Side-chain swaps in a nanobody against FMN-dependent NADH:quinone oxidoreductase 2

Our target was FMN-dependent NADH:quinone oxidoreductase 2 from Mesoplasma florum.

Target sequence: MKKVLVINSSVSQLNNSDSLAMSNMFIEEYKKMNPNDEIINLDLNETKMSQKTLTRNNIAEYFNQEDSFDFIEQLKSVDKIVLNFSMVNWGIPAILKNYIDHITIANLTFTYKGSTDGNAIGLLSNIQDVQILATKGGTGTPNSAFTEYVKNIWEFLGAKVKSEIIINEMMDIPPYAEQSPIENLEKVKEQILKAAKNF

Starting nanobody, numbered sequentially along the chain: QVQLQESGGGLVQPGGSLRLSCAASGFDFDDLSMSWVRQAPGEGREWVSSIGADGDSKYYADSVKGRFTIARDNVKNTLYLLMDSLKSDDTAVYYCARLTLEGGQITLSWGQGTQVTVSS

Every structure and outcome here was predicted by computer, and none was checked by experiment.

Trial 1 made the swap I106P in the binder's CDR3, and computed binding went up. Isoleucine had rested against target F63 and I105. Proline gave up I105 but kept F63 and the backbone hydrogen bond to target A106, while binder L101 gained contact with target L54. Proline's rigid ring may have held the loop in a suitable shape. This design became the current lead.

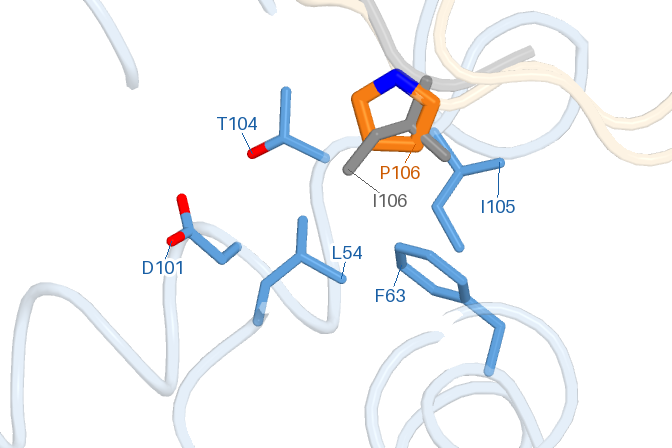
I106P near target L54, F63 and I105, with the old side chain gray, the new one orange and target residues blue. Dashes in these pictures mark polar contacts in a single prediction; the text follows the consensus of the predictions, so the two can differ.

Trial 2 combined S50V, Q105E and P106E, and ranked far worse. Binder S50 had grazed target A60 and F63, while Q105 had lain against target F110 and hydrogen-bonded to Y112. The variant could not be placed reliably, so we could only suspect that two negative charges suited this aromatic surface poorly.

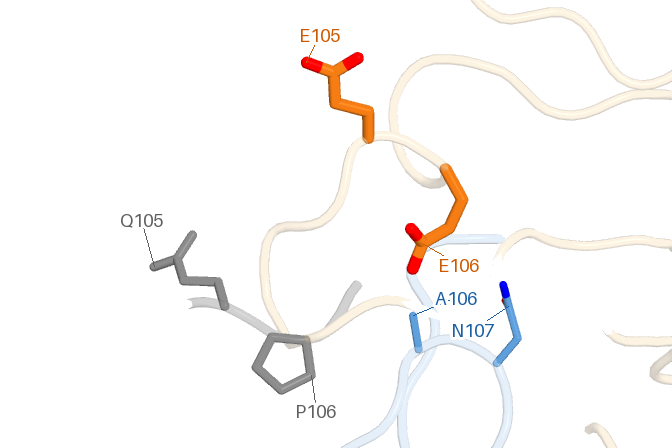
P106E and Q105E near target A106 and N107, with the old binder laid onto the new pose.

With S50Y, Y59N and T107Y in trial 3, predicted binding was much weaker. Binder Y59 had covered target A60 and E61, and T107 had touched target A106. The new arrangement was too uncertain to show which swap mattered.

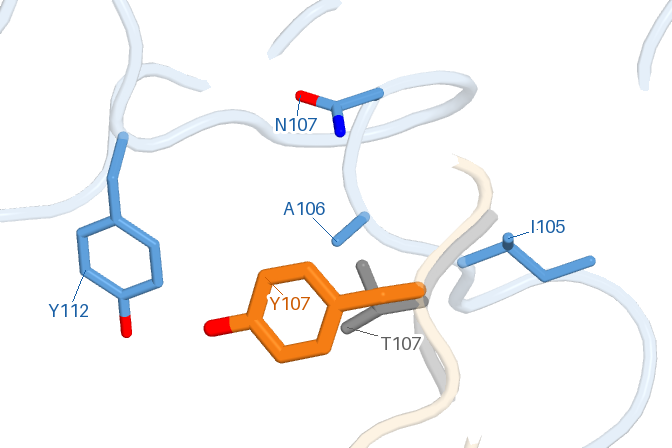
T107Y beside target I105, A106, N107 and Y112.

Trial 4 tried S50W, T107K and L108I, and computed binding went down sharply. Binder W50 reached target E61, K107 stayed on target A106, and I108 added packing on target F69, I105, N107 and L108. However, binder S33 and Y59 stopped packing on target A60, and V37 left target F69. The bulky tryptophan may have displaced its neighbours.

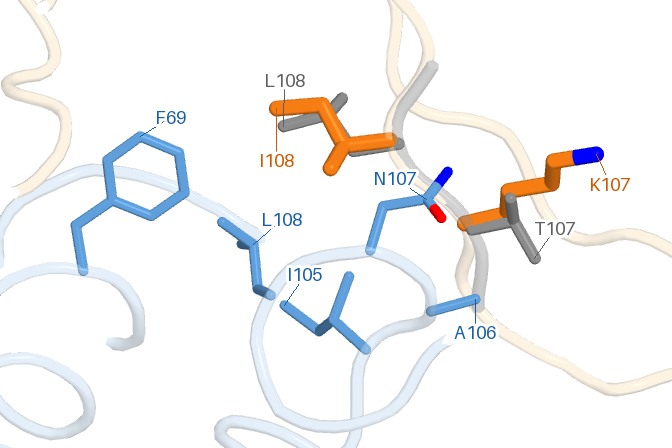
L108I and T107K among target F69, I105, A106, N107 and L108.

Trial 5 brought L101F, G103R and P106W, and ranked about the same. Binder W106 spread from target F63 onto L54 and I59, and R103 reached target Y112, which glycine had not. Meanwhile, binder position 101 lost target L54, and L99 lost target I59. Gains and losses perhaps cancelled, and the current lead stayed.

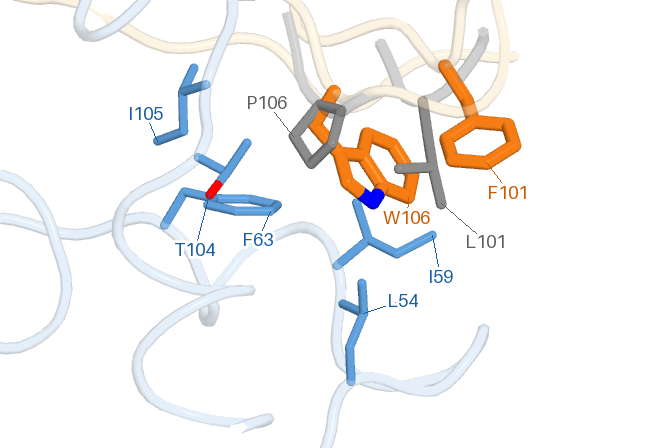
P106W and L101F near target L54, I59 and F63.

In trial 6, S57K, K58T and Q105F were predicted to weaken binding. Neither CDR2 position, 57 or 58, engaged the target before or after. Binder F105 kept target F110 and traded the Y112 hydrogen bond for contact with F156, while binder L101 slipped off target L54. This trial alone could not separate the causes.

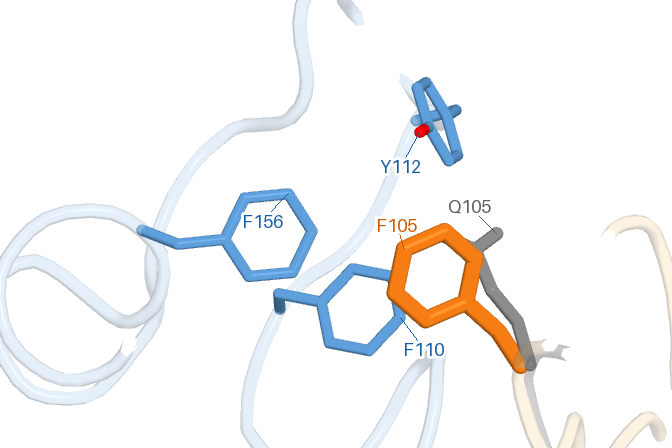
Q105F beside target F110, Y112 and F156.

Trial 7, T100A alone, ranked slightly worse. Threonine had made no lasting target contact, and alanine only brushed target I59. Binder L108 met target L108, but binder L101 lost target L54, so threonine may have helped support the loop.

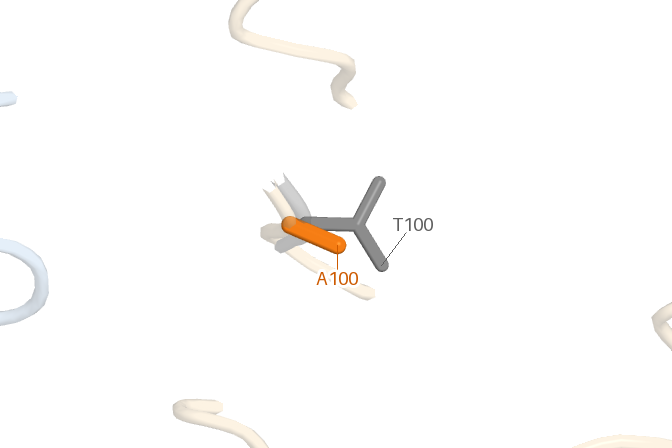
T100A, with no target residue close enough to draw.

Trial 8 took Q105F by itself, and predicted binding was essentially unchanged. The ring lay against target F110 and F156, apparently making up for glutamine's hydrogen bond to Y112. The swap was not kept, but it suggested that the loss in trial 6 involved one or both CDR2 swaps.

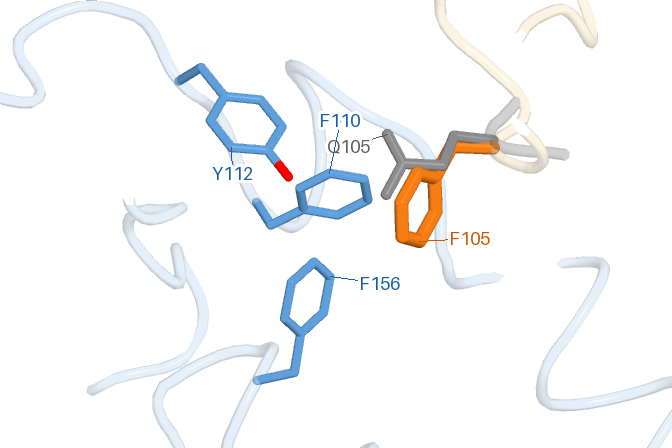
Q105F with target F110, Y112 and F156.

Trial 9 joined S33I, Q105L and T107M, and computed binding went far down. The original residues had touched target A60, F110 and Y112, and A106, respectively. No trustworthy complex emerged, which left the cause open.

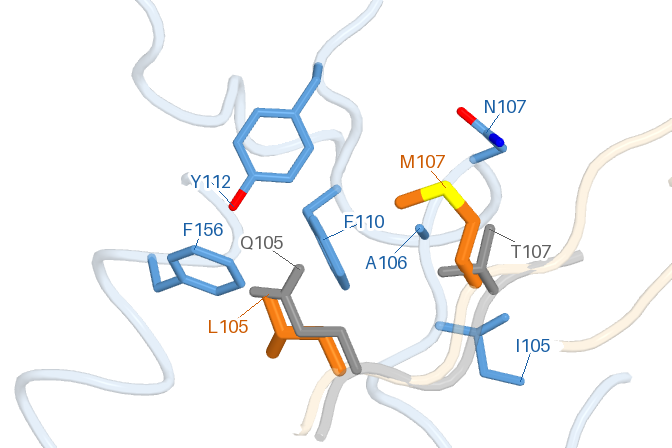
Q105L and T107M near target A106, F110, Y112 and F156.

Trial 10 isolated L101F, which ranked far worse. Leucine had touched target L54. Phenylalanine reached both L54 and I59, while binder L99 lost its own hold on I59. The two binder residues may have competed for space, although the contacts hardly explained so large a drop.

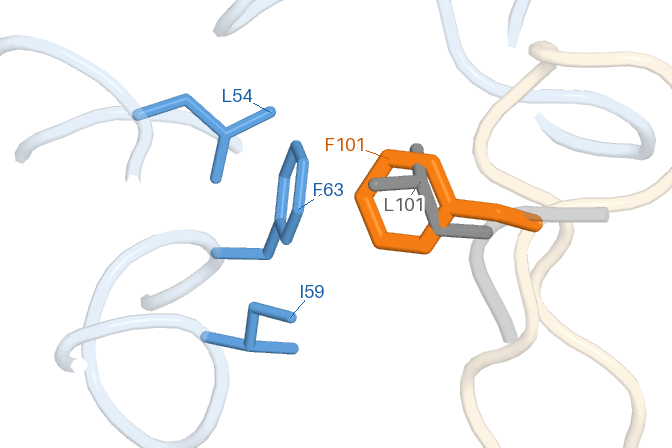
L101F beside target L54, I59 and F63.

L101W, in trial 11, was predicted to weaken binding greatly. No dependable pose showed what replaced leucine's contact with target L54. Together with trial 10, this suggested that the loop, as it then stood, accommodated a larger ring poorly.

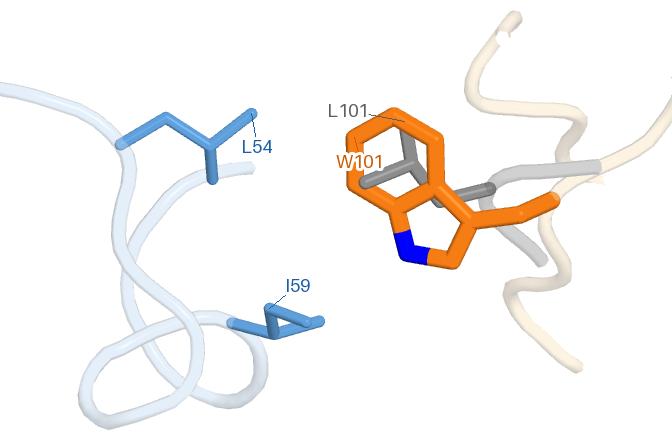
L101W near target L54 and I59.

Trial 12 tested Y59N alone, and predicted binding was far weaker. Tyrosine had lain across target A60 and E61, whereas the shorter asparagine held neither. Binder W47, L99 and L101 also lost target N64, I59 and L54, respectively. The tyrosine therefore seemed to seat a broad part of the interface, and its removal may have been enough to explain trial 3.

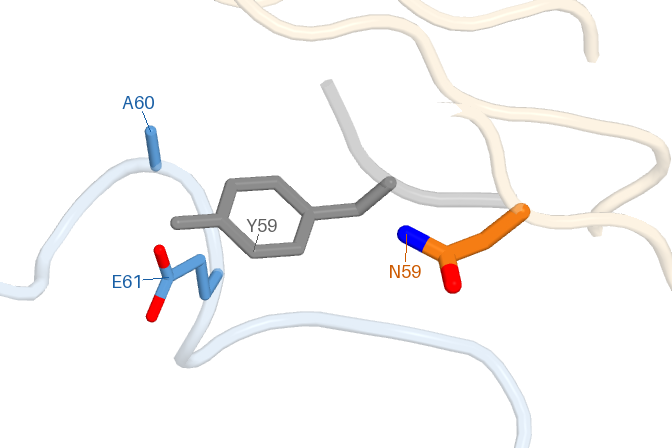
Y59N beside target A60 and E61.

Trial 13 combined L32Y, P106W and L108F, and ranked much worse. Binder position 32 stayed clear of the target. W106 added target L54 and I59, and F108 added target F63, F69 and L108, with the backbone hydrogen bonds intact. Yet binder L99 and L101 lost target I59 and L54, so the new rings may have crowded out existing packing.

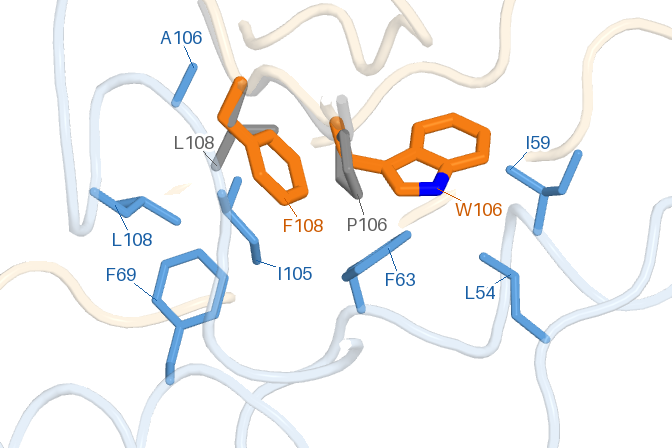
L108F and P106W among target L54, I59, F63, F69 and L108.

With D28T, Q105H and P106I in trial 14, computed binding went down. Binder position 28 remained out of contact. H105 reached target F156 but lacked the bond to Y112, and I106 added target L54 and I105 as binder L101 lost L54. The result fitted the preference for proline in trial 1, without isolating it.

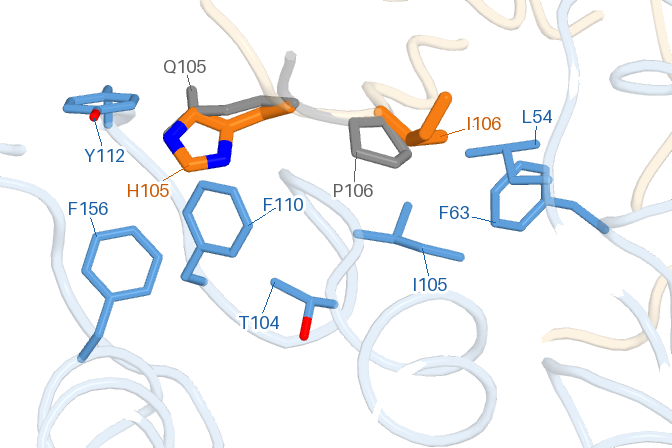
P106I and Q105H near target L54, F63, I105, F110 and F156.

Trial 15 put together S33V, L101F and Q105F, and ranked slightly better. Like serine, binder V33 touched target A60. F101 extended from target L54 to I59 and F63, and F105 lay on target F110 and F156 without the Y112 bond. Binder L99 again lost target I59. Since L101F alone had ranked far worse and Q105F alone had been neutral, the ring at 101 appeared to depend on its company. All three swaps entered the current lead.

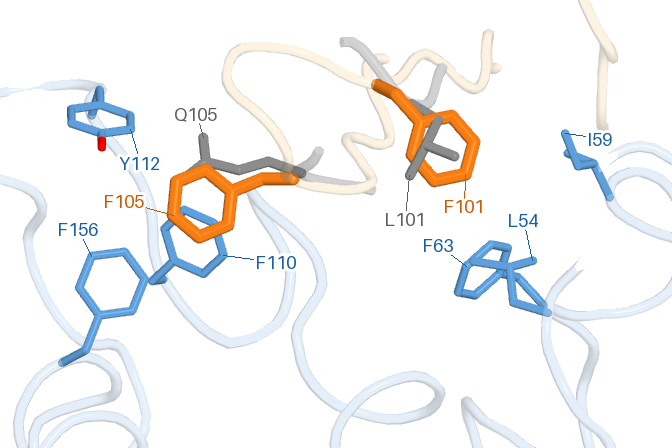
Q105F and L101F with target L54, I59, F63, F110 and F156.

In trial 16, V33W, P106W and L108Q made predicted binding much weaker. Binder V33 had sat on target A60, P106 on target F63, and L108 had bonded through its backbone to target A106 and N107. The variant had no reliable placement, so crowding and the loss of a nonpolar side chain remained guesses.

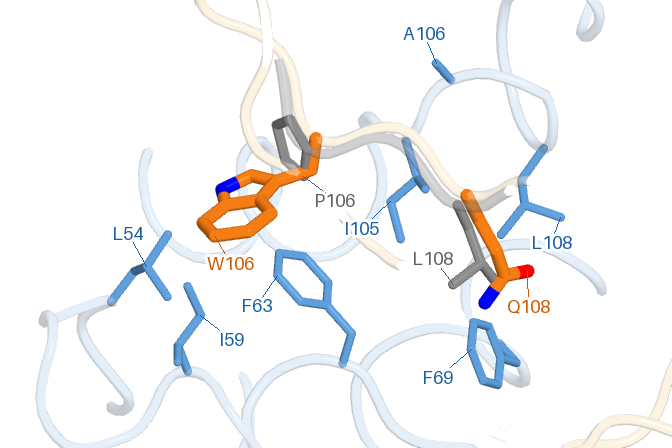
P106W and L108Q near target F63, F69, I105 and A106.

Trial 17 made the single swap I51F, and computed binding went down steeply. Neither side chain held the target. Still, binder Y59 lost a hydrogen bond to target E61, and binder R45 came near the similarly positive target K76. A larger residue within the nanobody's fold may have distorted its binding face.

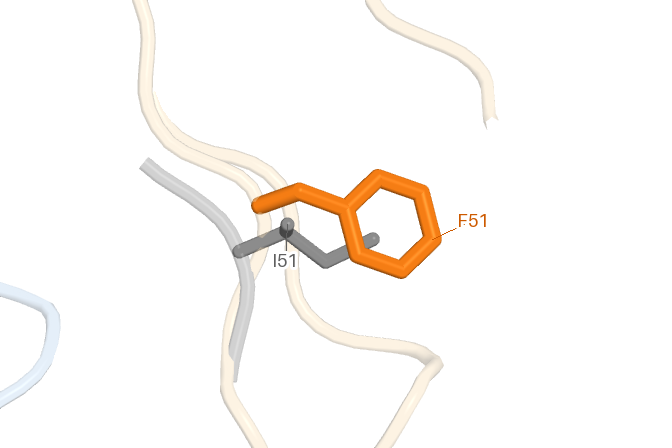
I51F, with no target residue near enough to show.

Trial 18 introduced D30S, S57K and G103R, which were predicted to strengthen binding. None of these positions had made steady contact. Now binder R103 leaned on target Y112, K57 skimmed target N57, and F105 added target T104, while S30 stayed away. Arginine often pairs well with aromatic rings, and the more positive charge may have suited this acidic site, but no swap could take sole credit. All three joined the current lead.

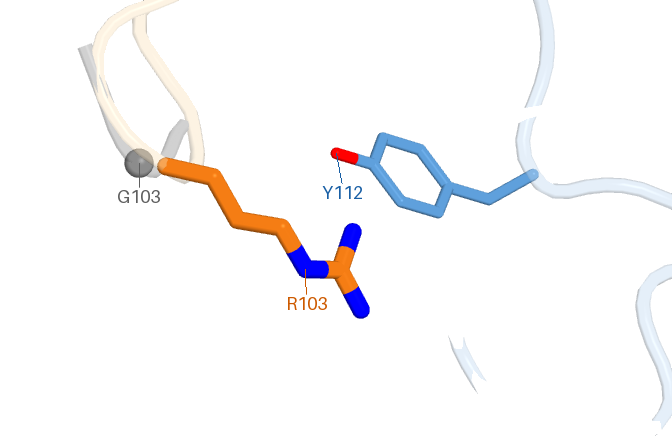
G103R beside target Y112.

Trial 19 tried V33S, F105H and L108I, and ranked worse. Binder S33 lost the contact with target I59 that valine had by then made, H105 lost target T104, and F101 lost target F63. Binder I108 gained target I105, and S50 hydrogen-bonded to target A60, but these gains apparently did not repay the lost packing.

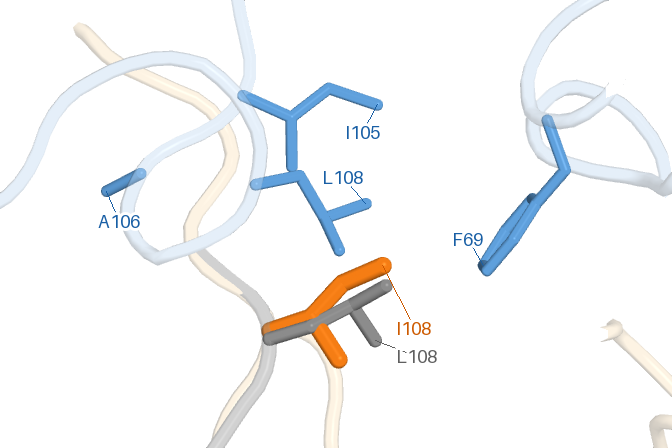
L108I among target F69, I105, A106 and L108.

The best design thus came from trial 18. It carried D30S, S33V, S57K, L101F, G103R, Q105F and I106P, ranked far better than the start, and had a confidently predicted interface.

Final nanobody: QVQLQESGGGLVQPGGSLRLSCAASGFDFSDLVMSWVRQAPGEGREWVSSIGADGDKKYYADSVKGRFTIARDNVKNTLYLLMDSLKSDDTAVYYCARLTFERGFPTLSWGQGTQVTVSS

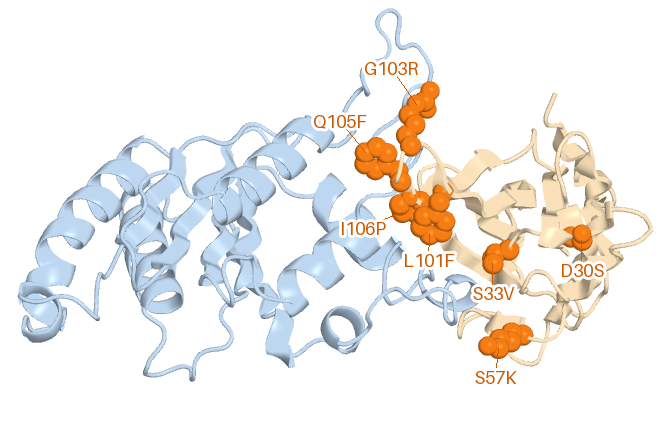
The whole final complex, with the target pale blue, the binder pale orange and side chains that differ from the start as orange spheres.

So what did this target want? The predictions favored a largely nonpolar CDR3, with L99 and F101 covering the patch formed by target L54, I59 and F63. They favored proline at 106, in a stretch where the backbone of binder P106 and L108 bonded to target A106 and N107. At binder 105, either glutamine or phenylalanine served beside target F110, and arginine at 103 reached target Y112 as part of a favorable combination. Outside that loop, they favored tyrosine at 59 over target A60 and E61, with a small residue such as valine at 33. Framework V37 and W47 covered target F69, and W110 met target N107 and L108.

The predictions argued against shortening binder Y59, enlarging I51, or placing a large ring at 101 with no accompanying change. Combinations with bulk at 33 or 50, acids at 105 and 106, or a replacement for binder L108 also ranked worse, though those swaps were never isolated. Above all, extra contacts often failed to raise computed binding when neighbouring residues lost theirs.